Student: This site mixes greasy side chains on a helix and neighbouring strands with charged and polar groups. How does a small helical binder cover the first kind without burying the second unpaired?

The target is a PBDC1 homolog from Basidiomycota: MSTGTFDPNKAQNLPEIEKQMAVKCVEHAQATWNLYEKVKPSTLKLSRLDDEIYEDFQATFPELAGDEAKVKKVDEEGMKSAKGKEAWRQFINKYENKIADYNFGTLIRTDAADEYTQHNTTFVTRLQFYVYEIARNRRGLNDWIYEKAQKEAKEEAAKKKAGKK

The starting minibinder, 64 residues long, is: MSEFEERLKELKESGSSSAVKALFEAVKSSKKSGKNSFFYIKLLKIVALKFLEGESFHEIFKSL

In silico complex, binder last:
Amino acid sequence: MSTGTFDPNKAQNLPEIEKQMAVKCVEHAQATWNLYEKVKPSTLKLSRLDDEIYEDFQATFPELAGDEAKVKKVDEEGMKSAKGKEAWRQFINKYENKIADYNFGTLIRTDAADEYTQHNTTFVTRLQFYVYEIARNRRGLNDWIYEKAQKEAKEEAAKKKAGKK
Amino acid sequence: MSEFEERLKELKESGSSSAVKALFEAVKSSKKSGKNSFFYIKLLKIVALKFLEGESFHEIFKSL
């Protein structure tokens, strides 16, 4: 009889890989939201390559970058169309040796003015996330998250002070 | 016959329900946590619902 030695590579089956990616996706979205609540997003750097990514975005997608409405709200259908996928593939592949998880899946809020919800999210690559969120942050489109968190903390503190009296 | 095809069939028949069940168990175990647990659970539910709709991470943008 042989006791099977577990092959550590058996964790590579389809359902396990999807679970691992889902967990990483959720952790990334949670970390992003927590960060935006604690630090005003327009002051943030999201990577060491923020300036390069932002300049590349403006040069490669001038119609998108030049239209605040298109930065604010992701055109999912266009992004995931045959033409959109090819254009984004060419863009993100420039960063293959510069950003370790550049093509890893994550969630992005579709409209920067709304929270993470079922209908206000889509899956993107980490590099697409950087492109949109760097632009959104620099244009102040995410600052409301910080401002709301500050307002809520101030209101909570005032209620605690009033209750103490 | 192939082991891969059997695993793929199992995913189609129960894969999304397996992920949803795992997320519900994570919700139960996380109820004892603070505010981050509620948001984490919300995000888990979002991902689970997208999986039920047939979205996946298997299509990587870098493949030709």

Tutor: Every structure and outcome here is a computed prediction, and none comes from an assay. At the start, the binder's third helix lies across the target's V26, Q30, Y116 and F123, while its fourth reaches the target's M21 and C25. Each round makes substitutions in the parent, the best binder so far.

Student: Imagine a version differing only by L44->F/K50->R/E53->V. How does its affinity compare?

Tutor: Predicted affinity is far lower, with no reliable placement on the target. In the parent's third helix, L44 touches the target's V26, while K50 and E53 hydrogen-bond to its T121 and Q118. Valine cannot supply that side-chain bond, and the larger residues may crowd the site.

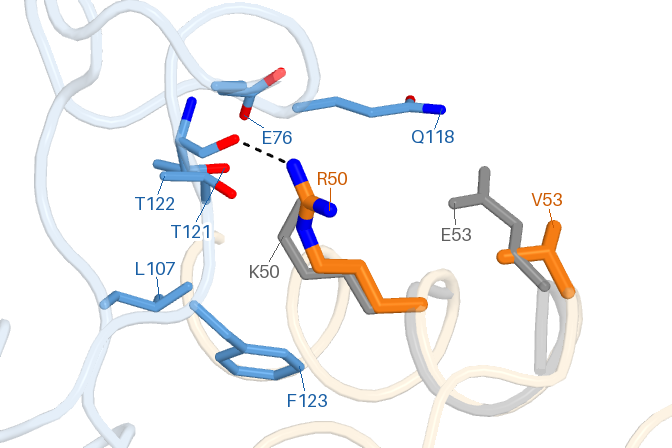
K50->R/E53->V near the target's Q118, T121 and F123, with old side chains gray, new ones orange and target residues blue. Only one of the repeated predictions is pictured each time, with dashes for its possible hydrogen bonds; the text follows the consensus of the predictions, so the two can differ.

Student: Would S17->N/A22->I/F57->L hurt the binder's grip?

Tutor: No, the modelled grip improves, making this the parent. In the second helix, I22 reaches the target's P15 and K19, which alanine did not, while position 17 stays out of contact. In the fourth, L57 keeps phenylalanine's nonpolar partners and adds a backbone hydrogen bond to the target's E18. Either new contact could help.

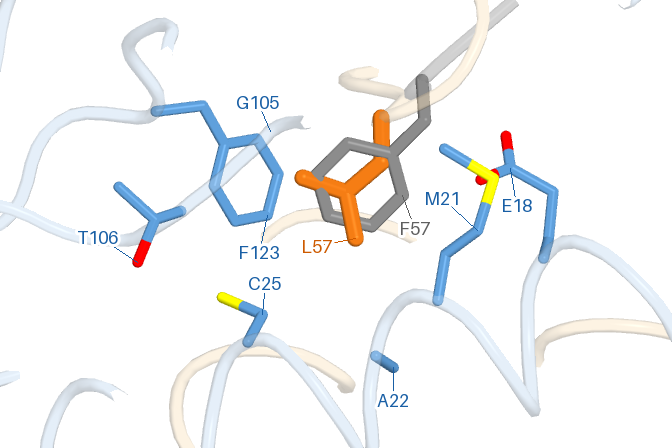
F57->L beside the target's E18, M21, A22, C25 and F123.

Student: Would F39->I/L44->V/I46->V/L57->Y bind weaker or stronger?

Tutor: Much weaker, by prediction, and no dependable pose emerges. The third-helix side chains all shrink, perhaps loosening their cover of the target's W33, V26 and T117. Tyrosine also brings a hydroxyl into L57's greasy seat by the target's M21 and F123.

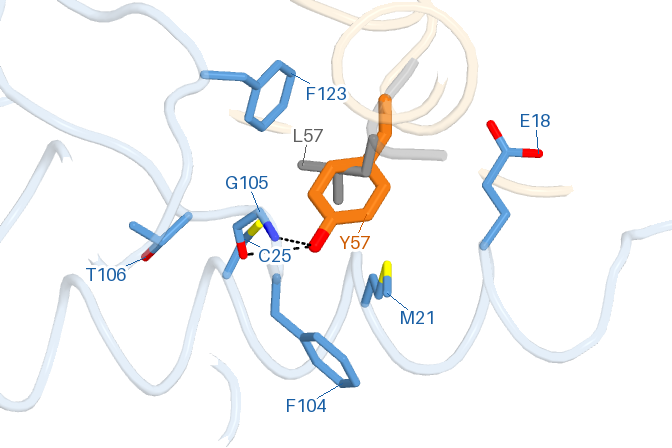
L57->Y near the target's M21, C25 and F123.

Student: Is I46->V/S63->G likely to be harmful?

Tutor: Yes, it is predicted to weaken binding. V46 still meets the target's T117, Q118 and T121, and position 63 only grazes the target either way. However, the binder's K50 loses a hydrogen bond to the target's T121, and its E55 loses a salt bridge to the target's K80. Glycine may also loosen the fourth helix.

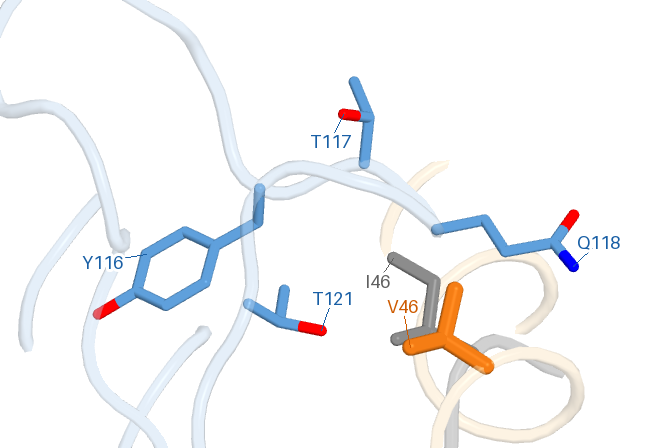
I46->V beside the target's T117, Q118 and T121.

Student: True or false: F39->K/L44->Y/F51->L/L64->I costs some binding.

Tutor: True, and the predicted loss is large. K39 gains a salt bridge to the target's E37 but abandons its Q30 and Y116. L51 keeps the target's F123 while losing E18 and A22. Y44 adds the target's V23, and terminal I64 moves to its I92 and T125. The gains apparently cannot repay the lost cover.

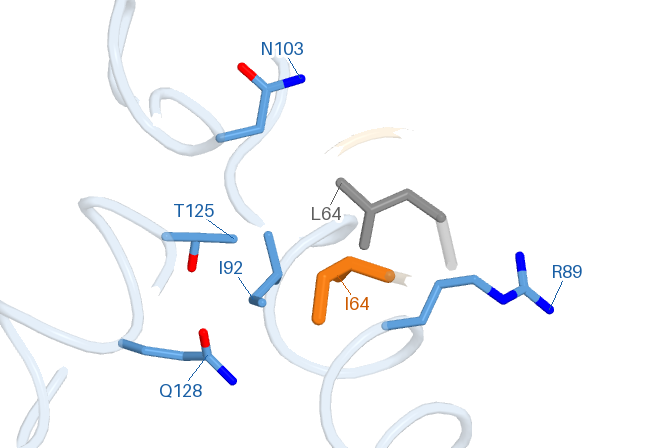
L64->I among the target's R89, I92, N103 and T125.

Student: Sort S56->K/H58->R: stronger binder, weaker binder or no change?

Tutor: A far weaker binder in the prediction, with no convincing pose. Loop residue S56 only brushes the target, but H58, in the fourth helix, lies against the target's L14 and M21 and hydrogen-bonds to its E18. Long cations may suit that partly greasy patch poorly, despite the acid.

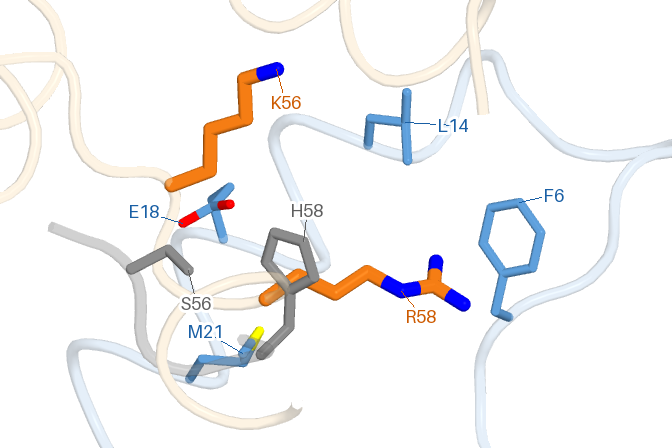
S56->K/H58->R near the target's L14, E18 and M21.

Student: How does affinity compare with F39->L/F51->M/H58->F?

Tutor: Computed affinity is higher, and this becomes the parent. F58 gives up histidine's hydrogen bonds but adds the target's I17 to L14, E18 and M21, while the binder's F61 gains the target's C25 and G105. L39 retains the target's Q30 and W33, and M51 only its E18. Better nonpolar cover by the fourth helix plausibly outweighs the losses.

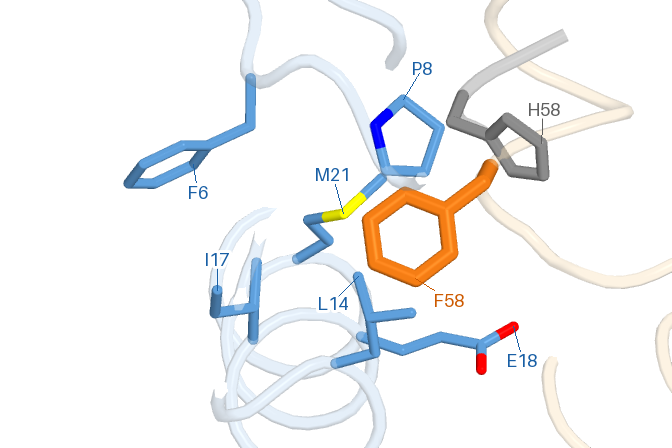
H58->F beside the target's L14, I17, E18 and M21.

Student: Would R7->K/G15->N/S18->K/K45->E hurt the grip?

Tutor: No, it is expected to improve, so these carry forward. In the second helix, N15 newly touches the target's L14 and P15, and K18 trades serine's hydrogen bond to the target's E18 for contact with P15. Positions 7 and 45 have no lasting target contact. A broader footprint may explain the gain.

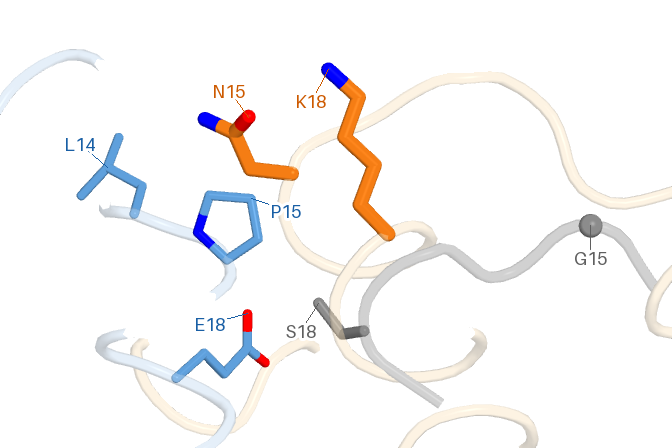
G15->N/S18->K near the target's L14, P15 and E18.

Student: Is S37->Y/K42->H weaker or stronger?

Tutor: Predicted to be far weaker, without a trustworthy pose. Loop residue S37 hydrogen-bonds to the target's Q30. K42, in the third helix, pairs with the target's E115 and bonds to its Y116 backbone. Histidine, shorter and mostly neutral, probably cannot do both, and tyrosine may not fit.

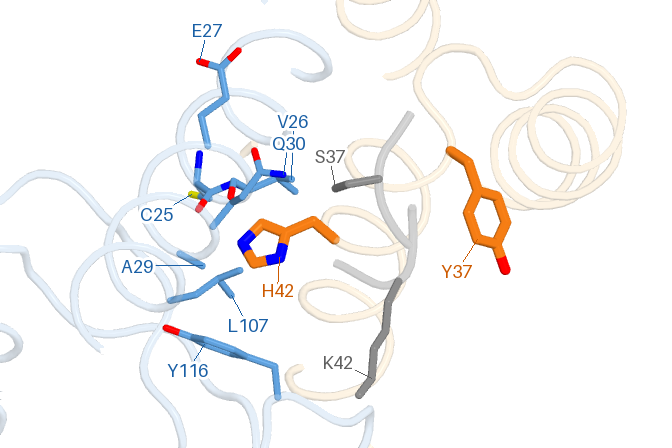
S37->Y/K42->H laid onto the parent's pose, near the target's Q30 and Y116.

Student: Is A19->Y/E53->I/F58->L likely to do harm?

Tutor: Yes, modelled binding falls. Y19 loses alanine's contact with the target's P15 and E18, perhaps because it is too bulky for that spot on the second helix. I53 drops the hydrogen bond to the target's Q118, and L58 no longer reaches its I17.

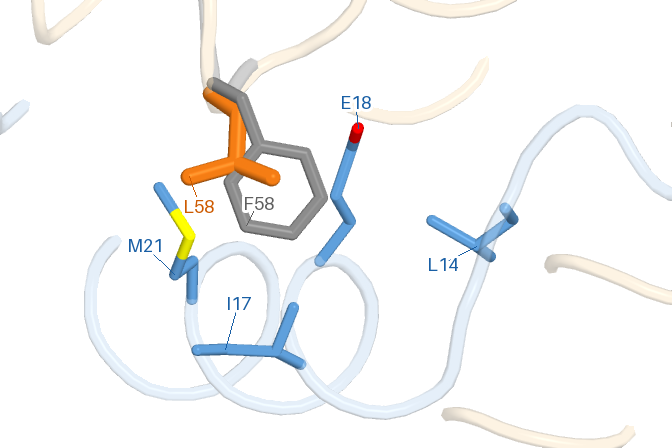
F58->L near the target's L14, I17, E18 and M21.

Student: True or false: L39->I/F58->Y costs binding.

Tutor: True, as predicted here. I39 keeps the target's W33 but loses Q30. Y58 gains a backbone hydrogen bond to the target's E18 but, like leucine, misses I17. That suggests a fully nonpolar ring suits position 58, though the branching at 39 may share the blame.

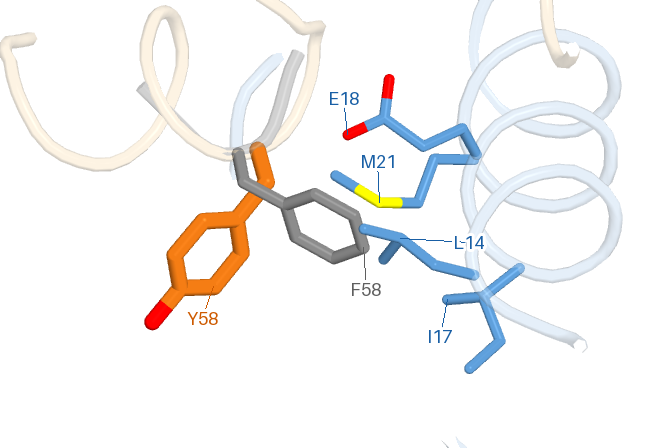
F58->Y near the target's L14, I17, E18 and M21.

Student: Which bin takes L39->V/L43->P/L44->F/F58->Y: stronger, weaker or unchanged?

Tutor: Much weaker in the computation, and the binder finds no settled position. The parent's L43 sits among the target's V26, A29, Q30 and Y116. Proline there would remove that cover and likely distort the third helix, so it is my main suspect, although its neighbours and position 58 change too.

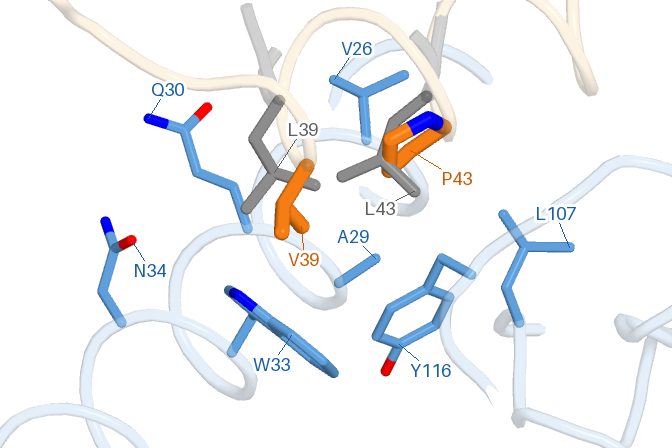
L39->V/L43->P near the target's V26, Q30, W33 and Y116.

Student: Imagine the parent with only S30->L/N36->A. How does affinity compare?

Tutor: Predicted affinity rises, and this is now the parent. Neither position holds a steady target contact before or after, so contacts do not explain it. Leucine might stabilize the second helix, or alanine the following loop.

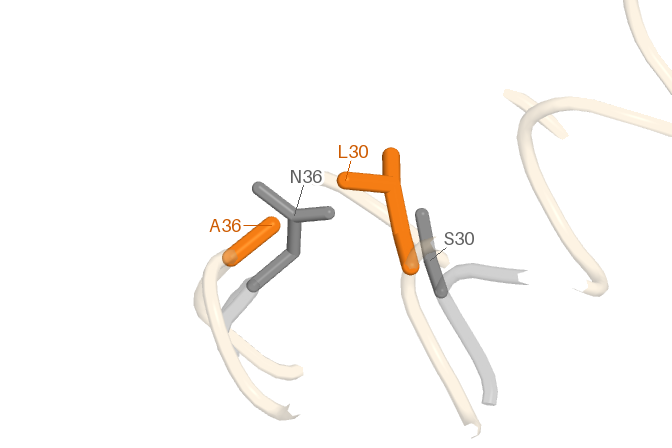
S30->L/N36->A, with no target residue close enough to draw.

Student: Would A19->E/L57->I/L64->D hurt the grip?

Tutor: Yes, the predicted grip weakens greatly and the binder shifts. E19 loses contact with the target's P15 and E18, possibly repelled by the latter. I57 also loses the target's E18, including the backbone bond. D64 leaves the target's F123, V124 and T125, a strand that leucine covered and a charge probably suits poorly.

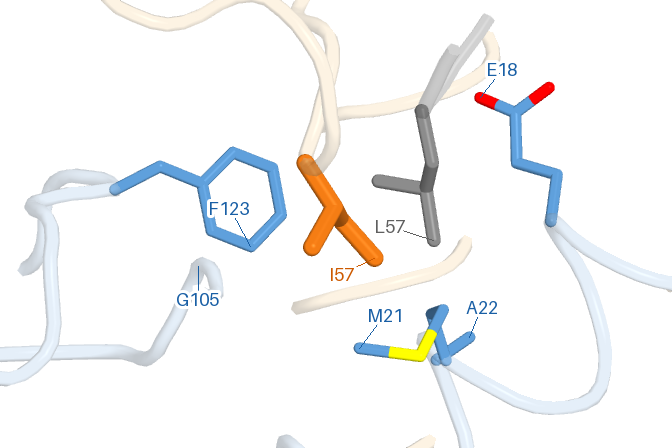
L57->I near the target's E18, M21, A22 and F123.

Student: Would L39->P/I46->M/L57->S/F61->Y bind weaker or stronger?

Tutor: Far weaker, the prediction says, with no credible pose. Proline and methionine alter the third helix's contacts around the target's W33 and T117. In the fourth, L57 and F61 both cover the target's M21 and F123, so shrinking one and adding hydroxyls to both may spoil that nonpolar seal.

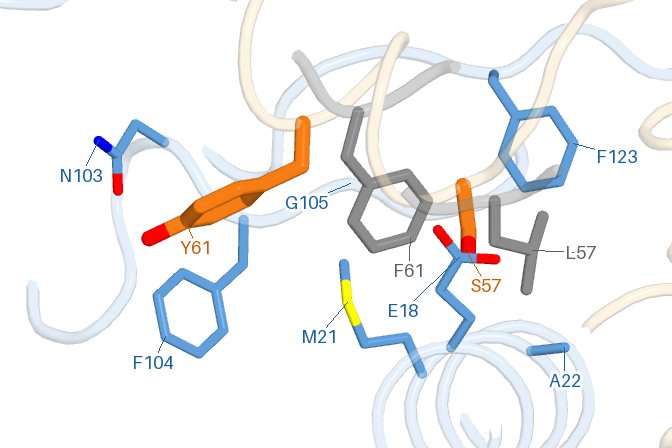
L57->S/F61->Y near the target's M21, F104, G105 and F123.

Student: Is S37->H/I46->Y/K50->N/E53->R likely to be harmful?

Tutor: Yes, severely so in the prediction, which cannot place the binder reliably. The parent's S37 bonds to the target's Q30, E53 to its Q118, and K50 to its Q118 and T121 backbones. Asparagine may be too short to stand in for lysine, and tyrosine too large for I46's place along the target's Y116 loop.

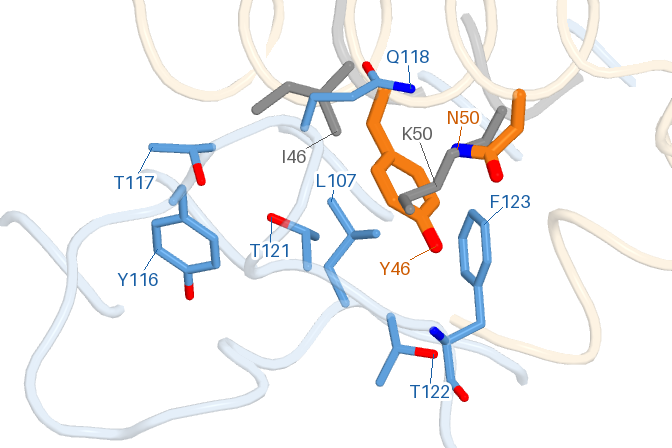
I46->Y/K50->N laid onto the parent's pose, near the target's Y116, Q118 and T121.

Student: Which design comes out best overall?

Tutor: The one completed by S30->L/N36->A, which also carries the substitutions of rounds two, seven and eight. It is predicted to bind far better than the start, with a confidently modelled interface.

Its sequence is: MSEFEEKLKELKESNSNKAVKILFEAVKSLKKSGKASFLYIKLLEIVALKMLEGESLFEIFKSL

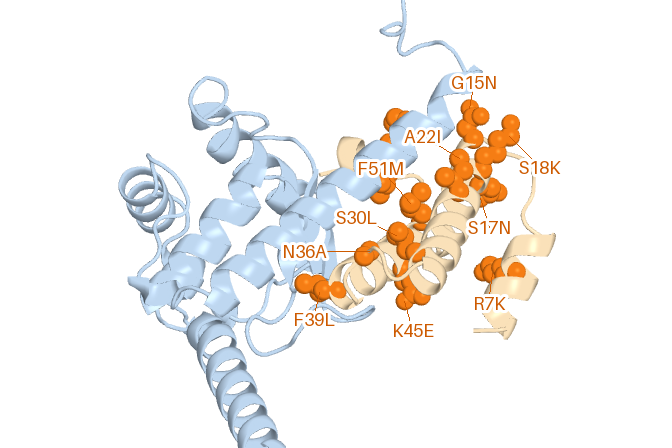
The whole final complex, with the target pale blue, the binder pale orange and side chains differing from the start as orange spheres.

Student: So what does this target want from a binder?

Tutor: The predictions favor a nonpolar core with polar anchors, though substitutions always come in groups, so individual preferences are inferences. The binder's L39, Y40, L43, L44, I46 and V47 cover the target from W33 and V26 across to Y116 and F123. Its L57, F58, F61 and L64 supply leucines and plain aromatic rings around the target's I17, M21, C25 and F123. Its second helix extends the footprint to the target's P15 and K19, with a small alanine at 19.

For anchors, they favor the binder's S37 at the target's Q30, K42 at E115, K50 at the Q118 and T121 backbones, and E53 at Q118. They disfavor replacing those anchors, putting proline in the third helix, placing bulk or acid at 19, and adding charges or hydroxyls at binder positions 39, 57, 58, 61 and 64.